Scientist: The target is a DUF4411 family protein from Leptospira, possibly one domain of it.

Target sequence: MPPNPKYCMDTSSYITAWCHHYSPTIFESLWKKVGEALNQGIIISPREVLDELERGSDDLLKWAKLHKAAFVELEEKPQEILSDIMRSHPKIIDLNIAEIQADPYVIALAKHTNTIIVTEEKSAVDSKKKLKIPDVGKNYKVKCIPFGKLIEMEGWKF

Starting binder: SKEAVKKALKFIKKLYKEGKISDEIYDLLIEIIEKYAKGSPTNTPLKKVEKIFAAVGDNAKSEIRLLRFILLVIIAILAN

Predicted structure:
Amino acid sequence: MPPNPKYCMDTSSYITAWCHHYSPTIFESLWKKVGEALNQGIIISPREVLDELERGSDDLLKWAKLHKAAFVELEEKPQEILSDIMRSHPKIIDLNIAEIQADPYVIALAKHTNTIIVTEEKSAVDSKKKLKIPDVGKNYKVKCIPFGKLIEMEGWKF
Amino acid sequence: SKEAVKKALKFIKKLYKEGKISDEIYDLLIEIIEKYAKGSPTNTPLKKVEKIFAAVGDNAKSEIRLLRFILLVIIAILAN
């Protein structure tokens, strides 16, 4: 476990930033900064985020594996928080998907580490569909920011 | 409840049909759900299942993470 993380990054943040908003072919220096933050343990993610990335882009996965130490296994205490999230907010997962889903792990890890979640998910409090990270995170007093706010808060300049 | 048990069984059957879990894991998960349905107390079955899978002998960390997730989902379904 990195000793002093500030951010917990979810799958949507990696995919949306890499594939759609900040292509590494154009924003190479941005991804160098993200990689450095992962190496330093400033940004962490649960290992299950890496499992979700395996279902997507080969290039993003290859890059993420260079920083594998920042994709952490949940120890006993965050596992207890995870179990509480699943019991209290079962719609945080989609039962129609037969794959690992990282969202509850992100919230549990962020609660345990007192980190800010970086996510592209938007609040949808009246939705009958899957619950969103910001909505469940609020019940656990976990703050959420979008990827662009992470860049601003860290003061990264390119 | 009977509805929660039916929902849990449907989820496991879907995983099995999609090739996500082996015959042995399918049978184990069915047994866990059936014991729950018969009113056996459920405390923290995740740790018990993890011990079983640690004894499998294959280097299957990704398989263990998937099974841990499946058990979490089943427990959440059965709790509601």
């Amino acid at each position: 476990m990195p000793p002093n993380p500030k951010y917990c990054m979810d799958t949507s943040s990696y995919i949306t930033a890499w594939c759609h908003h900040y292509s590494p072919t154009i924003f190479e220096s941005l991804w160098k900064k993200v990689g450095e933050a992962l190496n330093q343990g400033i940004i962490i993610s649960p290992r299950e985020v890496l499992d979700e990335l395996e279902r997507g882009s080969d290039d993003l996965l290859k890059w993420a594996k260079l920083h594998k130490a920042a994709f952490v296994e949940l120890e006993e205490k965050p596992q207890e928080i995870l179990s509480d999230i699943m019991r209290s907010h079962p719609k945080i997962i989609d039962l129609n998907i037969a794959e690992i889903q990282a969202d509850p792990y992100v919230i549990a890890l962020a609660k345990h580490t007192n980190t800010i979640i970086v996510t592209e998910e938007k609040s949808a409090v009246d939705s009958k569909k899957k619950l969103k990270i910001p909505d469940v995170g609020k019940n656990y007093k976990v703050k959420c920011i979008p990827f662009g706010k992470l860049i601003e808060m860290e003061g990264w300049k390119f | 409840s009977k509805e929660a048990v039916k929902k849990a069984l449907k989820f496991i059957k879907k995983l099995y049909k999609e090739g996500k879990i082996s015959d042995e894991i399918y049978d184990l998960l069915i047994e866990i759900i059936e014991k729950y349905a018969k009113g056996s107390p459920t405390n923290t079955p995740l740790k018990k299942v993890e011990k079983i899978f640690a004894a499998v002998g294959d280097n299957a960390k990704s398989e263990i993470r998937l099974l841990r997730f499946i058990l979490l989902v089943i427990i959440a379904i059965l709790a509601n």

Everything said here about structures and binding comes from computation, with nothing measured. What happens with Leu15→His and Val73→Thr in the binder?

Colleague: Predicted binding is much stronger, making this the best design so far. On helix 1, His15 keeps leucine's contact with target Ala98, which binder Glu18 now also touches. On helix 4, valine rested against target Ile93, whereas the more polar threonine only grazes it. Helix 1 may sit better against the target's loop, but neither substitution can take sole credit.

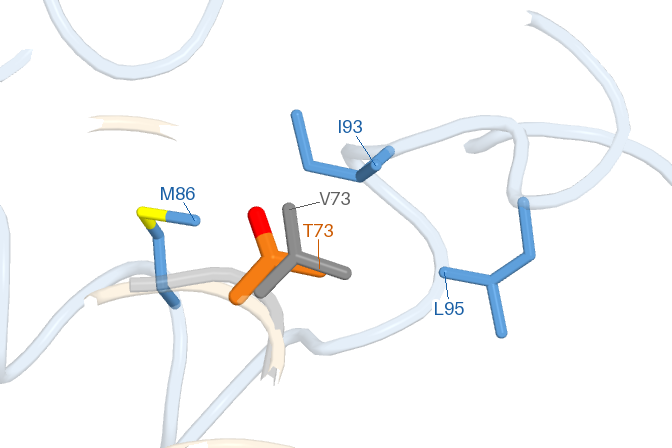
Val73→Thr near target Met86, Ile93 and Leu95, with the old side chain gray, the new one orange and target residues blue. In every panel, a dashed line is a polar contact in that particular model; the text counts only contacts that most of the models share.

Scientist: Building on that, what about Phe11→Tyr, Arg65→Ile and Leu72→Met?

Colleague: Predicted affinity falls sharply, and the binder cannot be placed reliably. Phe11 lay against target Leu95, and Leu72 against target Leu82 and Met86. Arg65, on helix 4, formed salt bridges with target Asp51 and Glu73. Isoleucine cannot make those, a plausible cause among these changes.

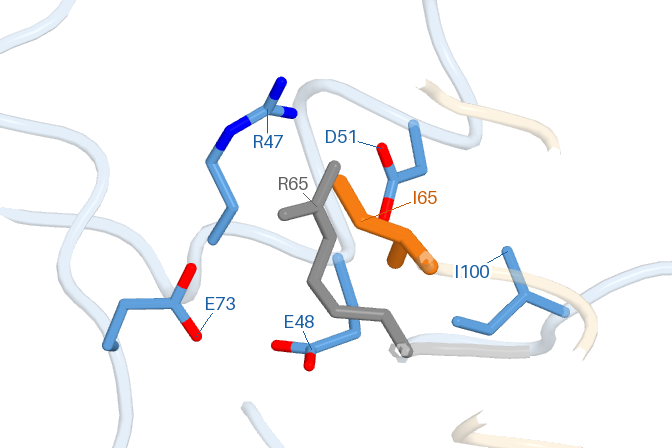
Arg65→Ile laid onto the earlier pose, near target Arg47, Asp51 and Glu73.

Scientist: And Phe69→Glu, Ala76→Gly and Ile77→Lys, all on helix 4?

Colleague: They are predicted to be strongly deleterious, again leaving no dependable pose. Phe69 nestled among target Met86, Ile93, Ile100, Gln101 and Tyr105. Ala76 touched target Met86 and Arg87, and Ile77 met target Leu95. Charges probably suit this largely hydrophobic surface poorly, and glycine can weaken a helix.

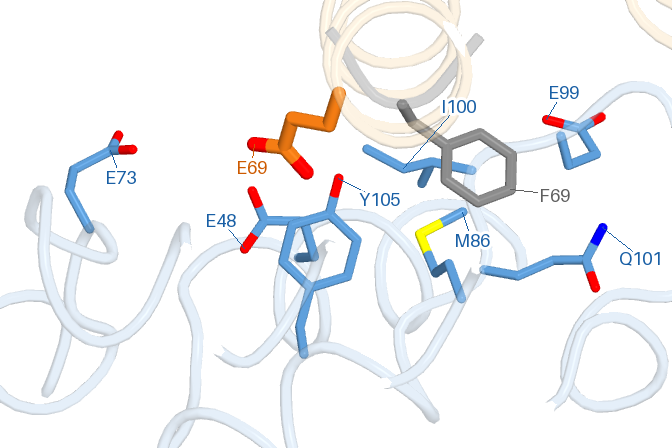
Phe69→Glu laid onto the earlier pose, near target Met86, Ile100 and Tyr105.

Scientist: How does His15→Arg fare alone?

Colleague: Predicted binding is weaker, so histidine stays. Arginine still touches target Ala98 and adds hydrogen bonds to the backbone of target Leu95 and Ile97. However, binder Lys14, Glu18 and Lys20 each lose a contact with that loop. The longer side chain may disturb its neighbours, offsetting gains here and elsewhere.

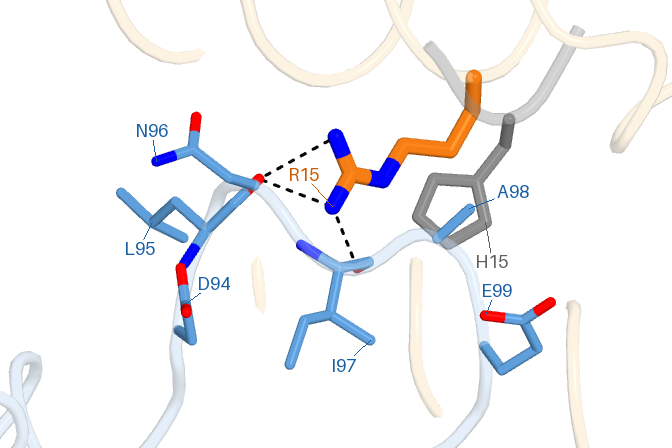
His15→Arg beside target Leu95, Ile97 and Ala98.

Scientist: What about Lys14→Arg, Thr44→Ile and Asn80→Gln?

Colleague: The set is predicted to be neutral and is not kept. Arg14 retains lysine's packing along the target loop and adds hydrogen bonding to Asn96 there. Gln80, at the binder's end, keeps asparagine's bond to the backbone of target Arg87 and reaches target Pro90. Position 44, on helix 3, makes no lasting contact either way. The extra contacts bring no evident benefit.

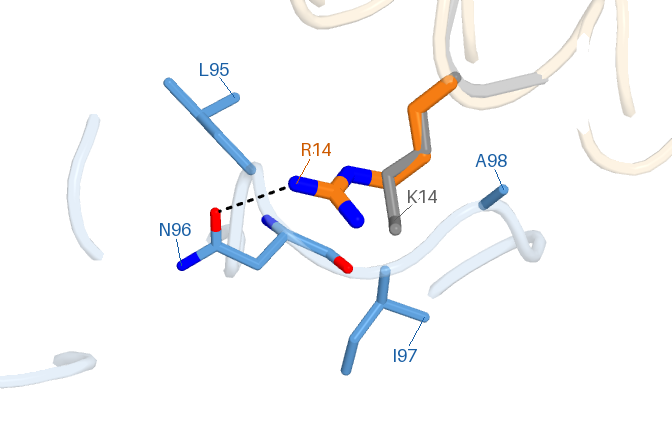
Lys14→Arg beside target Asn96, Ile97 and Ala98.

Scientist: Next, Leu72→Glu with Ile77→Gly?

Colleague: The predicted effect is strongly negative. Glu72 still lies against target Leu82 and Met86 and gains a hydrogen bond to target Ser83, but glycine gives up isoleucine's contact with target Leu95. The binder shifts, rearranging the contacts of helix 1. One hydrogen bond probably cannot repay lost packing and a charge placed beside nonpolar residues.

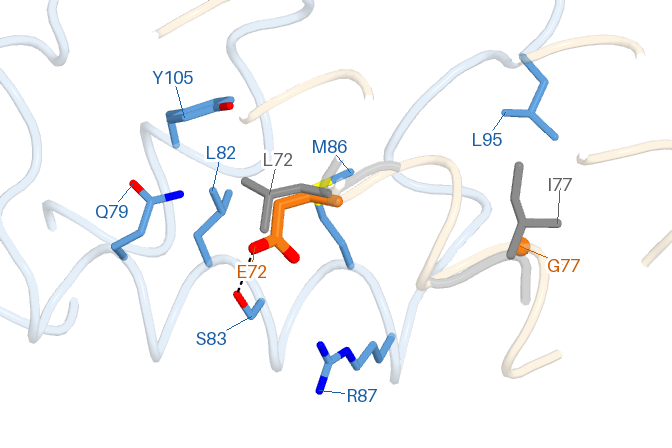
Leu72→Glu and Ile77→Gly near target Leu82, Ser83, Met86 and Leu95.

Scientist: What does Leu71→Ile do?

Colleague: Predicted affinity rises, and this candidate becomes the best design so far. Neither side chain at this helix 4 position steadily touches the target. Elsewhere, binder Arg68 gains salt bridges with target Glu48 and Glu73, and binder Phe53 settles against that same Glu73. The effect looks indirect, perhaps through altered packing within the binder.

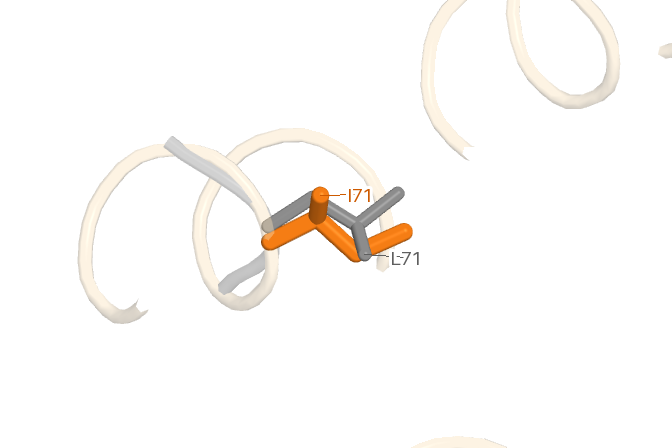
Leu71→Ile, with no target residue close enough to be drawn.

Scientist: With Ile71 in place, how about Glu18→Ala, Asn43→Lys and Ser62→Lys?

Colleague: Together they are predicted to be deleterious. On helix 4, Lys62 forms a salt bridge with target Glu54, which serine hardly reached. But Ala18 keeps little of glutamate's contact with target Ala98, and loop position 43 stays unengaged. Binder Phe53 also leaves target Glu73 and binder Arg68 leaves target Glu48, losses that may outweigh the new bridge.

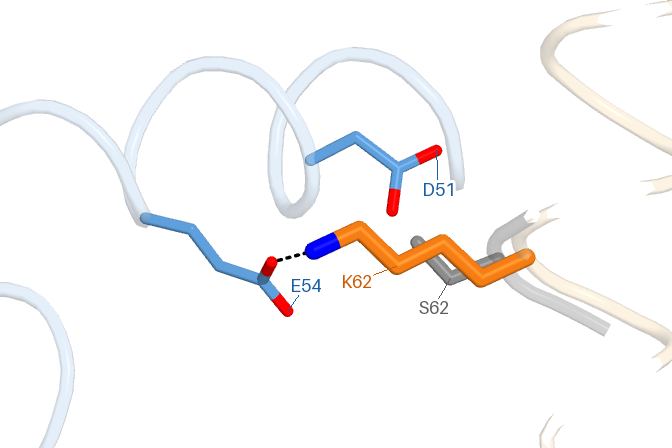
Ser62→Lys near target Asp51 and Glu54.

Scientist: And Ser62→Lys by itself?

Colleague: Predicted affinity falls here too, so serine remains. The bridge to target Glu54 forms again, yet the same Phe53 and Arg68 contacts disappear, as does the packing of binder Glu18 against target Ala98. In this setting, lysine seems to gain its partner at the expense of other contacts.

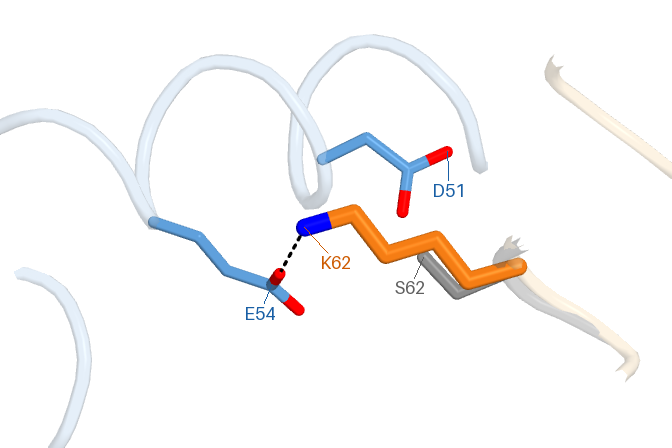
Ser62→Lys alone, beside target Asp51 and Glu54.

Scientist: What about Glu50→Tyr on helix 3?

Colleague: The predicted effect is negative. Glutamate only brushed target Gln79, while tyrosine packs against it and forms a hydrogen bond. Meanwhile, binder Phe53 loses target Glu73 and binder Lys14 loses target Asn96. Accommodating the bulky ring may nudge the binder off those contacts.

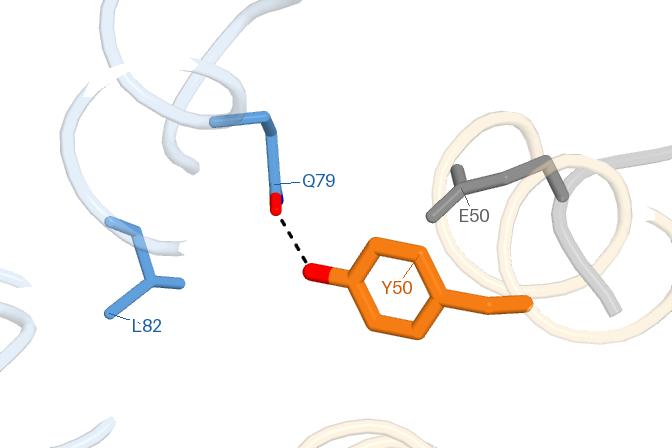
Glu50→Tyr near target Gln79 and Leu82, with the old binder laid onto the new pose.

Scientist: Suppose Lys48→Tyr, Ser62→Lys and Ile75→Leu come together?

Colleague: That combination is predicted to be beneficial and becomes the best design so far. Lys62 now packs against target Glu54 as well as bridging to it, while the Phe53 and Arg68 contacts survive. Binder Arg65 also gains packing against target Glu48. Binder positions 48 and 75, on helices 3 and 4, have no steady target contact before or after. Since Lys62 alone was unfavorable, one or both probably help indirectly.

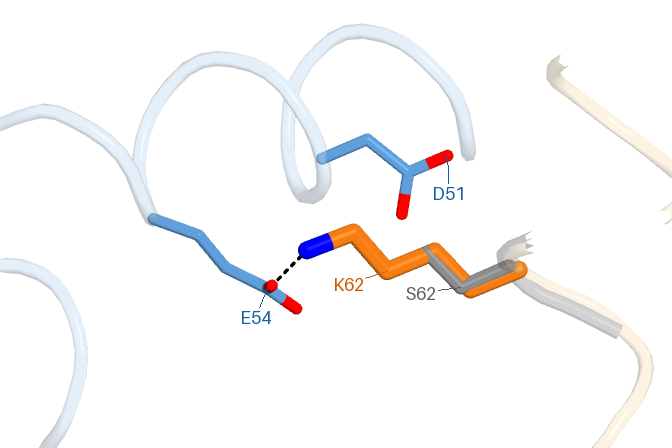
Ser62→Lys in this combination, near target Asp51 and Glu54.

Scientist: From there, what do His15→Asp and Phe69→Leu do?

Colleague: Predicted binding is far weaker, and the binder adopts another pose. Asp15 loses histidine's contact with target Ala98, and Leu69 holds none of phenylalanine's partners. Leucine may be too small for that site, and aspartate may be repelled by target Glu99, but the effects cannot be separated.

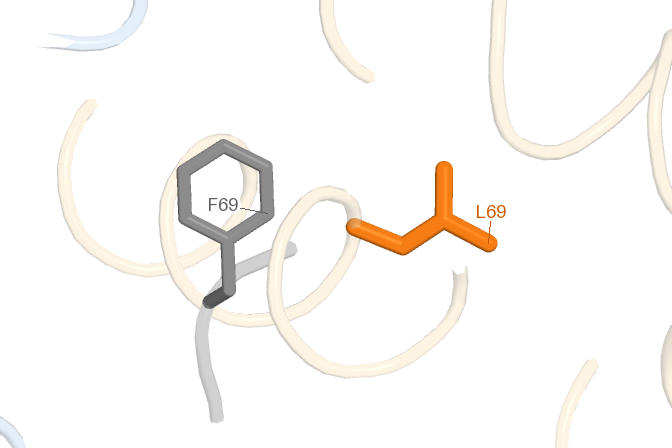
Phe69→Leu with the old binder laid onto the new pose and no target residue close enough to be drawn.

Scientist: And Phe69→His alone?

Colleague: It is predicted to be deleterious. Histidine keeps most of the ring's packing and adds hydrogen bonds to target Tyr105 and the backbone of target Glu99 and Gln101. It loses target Met86, though, and helix 1 rearranges its contacts. The site appears to prefer a larger, nonpolar ring to extra hydrogen bonds.

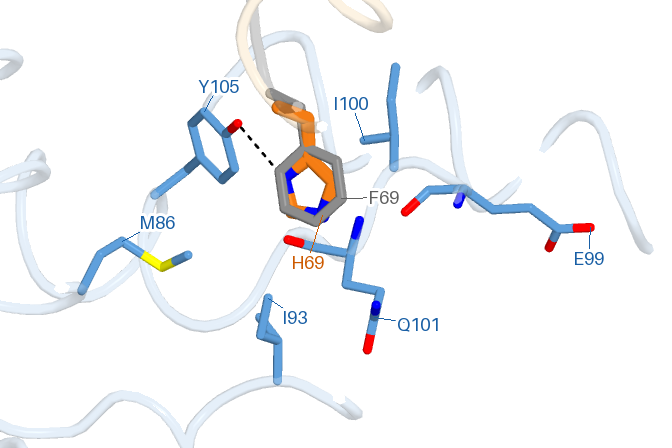
Phe69→His among target Met86, Glu99, Gln101 and Tyr105.

Scientist: How about Phe53→Met, Arg68→Lys and Ile77→Val?

Colleague: Predicted affinity falls steeply. Val77 still touches target Leu95, but Met53 loses the ring's contact with target Glu73, and Lys68 keeps neither of arginine's bridges to target Glu48 and Glu73. Positive charge alone may be insufficient there, since arginine's longer, forked end can span partners more readily.

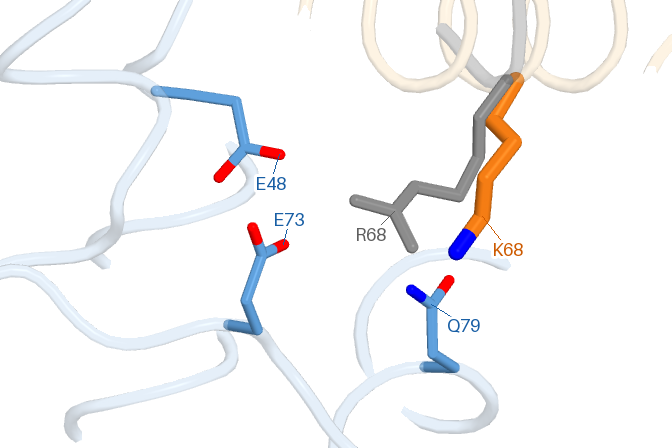
Arg68→Lys near target Glu48 and Glu73.

Scientist: What happens with Phe11→Trp, Lys20→Ile and Leu72→Trp?

Colleague: The predicted effect is strongly negative. Trp72 keeps leucine's partners, while Trp11 trades packing on target Leu95 for a hydrogen bond to its backbone and contact with target Ala98. In the binder's loop, Ile20 touches that alanine but loses lysine's bond to its backbone and the salt bridge with target Glu99. Both added bulk and lost charge could contribute.

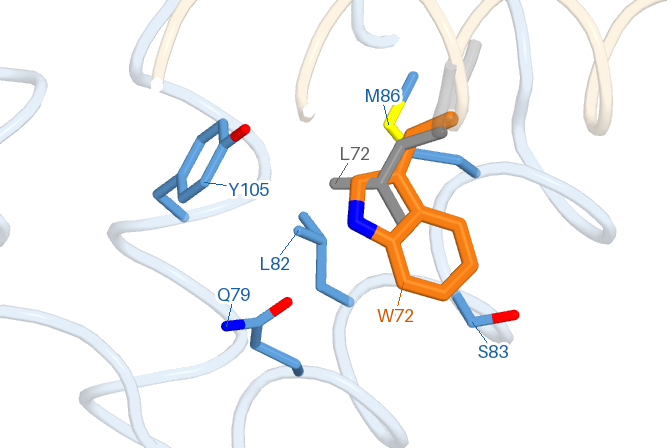
Leu72→Trp against target Leu82, Ser83 and Met86.

Scientist: And Lys14→Leu with Arg65→Phe?

Colleague: Predicted binding is much weaker, with a different pose. Position 14 moves from target Asn96 and Ile97 to Ala98 and Glu99. Phe65 abandons arginine's salt bridges and lands against target Glu75, Glu76 and Gln79. Those bridges may have helped set the binder's orientation.

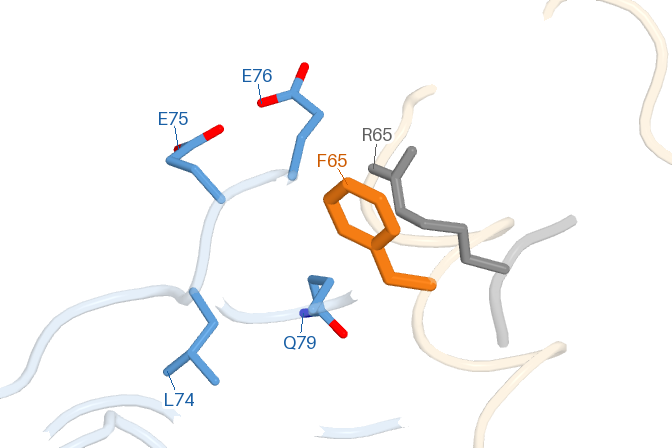
Arg65→Phe near target Glu75, Glu76 and Gln79, with the old binder laid onto the new pose.

Scientist: What about Lys20→Met with Arg65→Gln?

Colleague: They are predicted to be highly deleterious. Met20 packs against target Ala98 and Glu99 without lysine's hydrogen bond or salt bridge, and Gln65 only skims arginine's former partners. Removing the positive charge near target Arg47 should ease repulsion, but the lost attraction to acidic residues probably matters more.

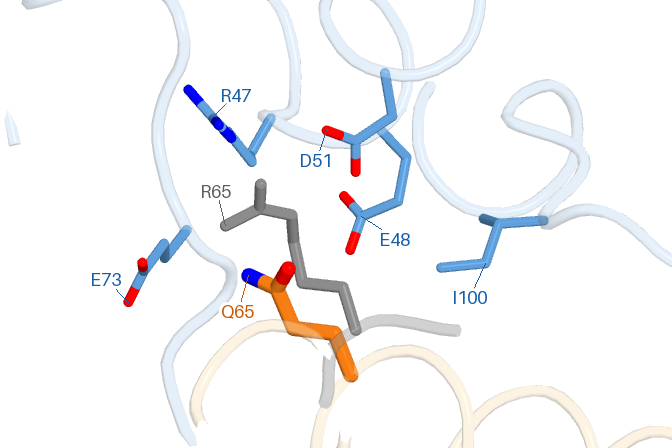
Arg65→Gln near target Arg47, Glu48, Asp51 and Glu73.

Scientist: How do Asn43→Gln, Leu46→Phe and Phe53→Tyr fare?

Colleague: Predicted affinity falls a long way. Asn43 and Leu46 had only glancing contacts with target Arg87 and Ser83 respectively, and their replacements have no steady ones. Tyr53 loses target Glu73, and binder Arg68 loses its bridge to target Glu48. Larger side chains may disturb how helix 3 sits, though the contacts do not fully explain so large a drop.

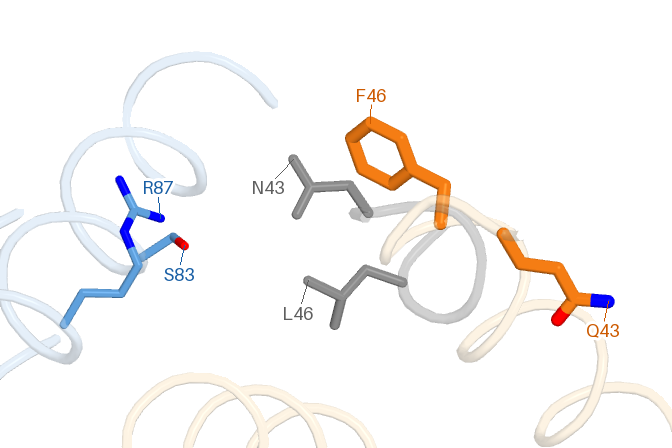
Leu46→Phe and Asn43→Gln near target Ser83 and Arg87.

Scientist: Which design comes out best overall?

Colleague: The one carrying Leu15→His, Lys48→Tyr, Ser62→Lys, Leu71→Ile, Val73→Thr and Ile75→Leu. Its predicted binding is far stronger than the starting binder's, and its interface is modelled with confidence.

Final sequence: SKEAVKKALKFIKKHYKEGKISDEIYDLLIEIIEKYAKGSPTNTPLKYVEKIFAAVGDNAKKEIRLLRFIILTILAILAN

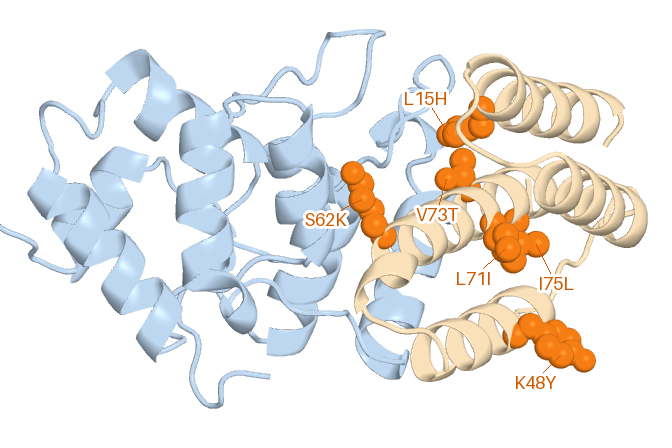
The final complex, with the target pale blue, the binder pale orange and side chains that differ from the start as orange spheres.

Scientist: So what does this target want from a binder?

Colleague: The predictions favor a nonpolar face on helix 4: Phe69 against target Met86, Ile93, Ile100 and Tyr105, Leu72 against target Leu82 and Met86, Ala76 against target Met86 and Arg87, and Ile77 against target Leu95.

Beside that face, they favor arginines at binder positions 65 and 68 for the target's acidic Glu48, Asp51 and Glu73, with the binder's Phe53 ring nearby. Along the target loop from Leu95 to Glu99, they favor the binder's Phe11, Lys14, His15 and Glu18 for packing, and Lys20 for a salt bridge and backbone hydrogen bond. Positions away from the target also count, as Ile71 shows, and Lys62 is favored only alongside Tyr48 and Leu75.

They disfavor charges or glycine on the nonpolar face, replacing Phe69, and removing the positive side chains that meet acidic partners, although much of that evidence comes from combined substitutions. Above all, avoid adding a hydrogen bond or salt bridge at the cost of contacts already in place.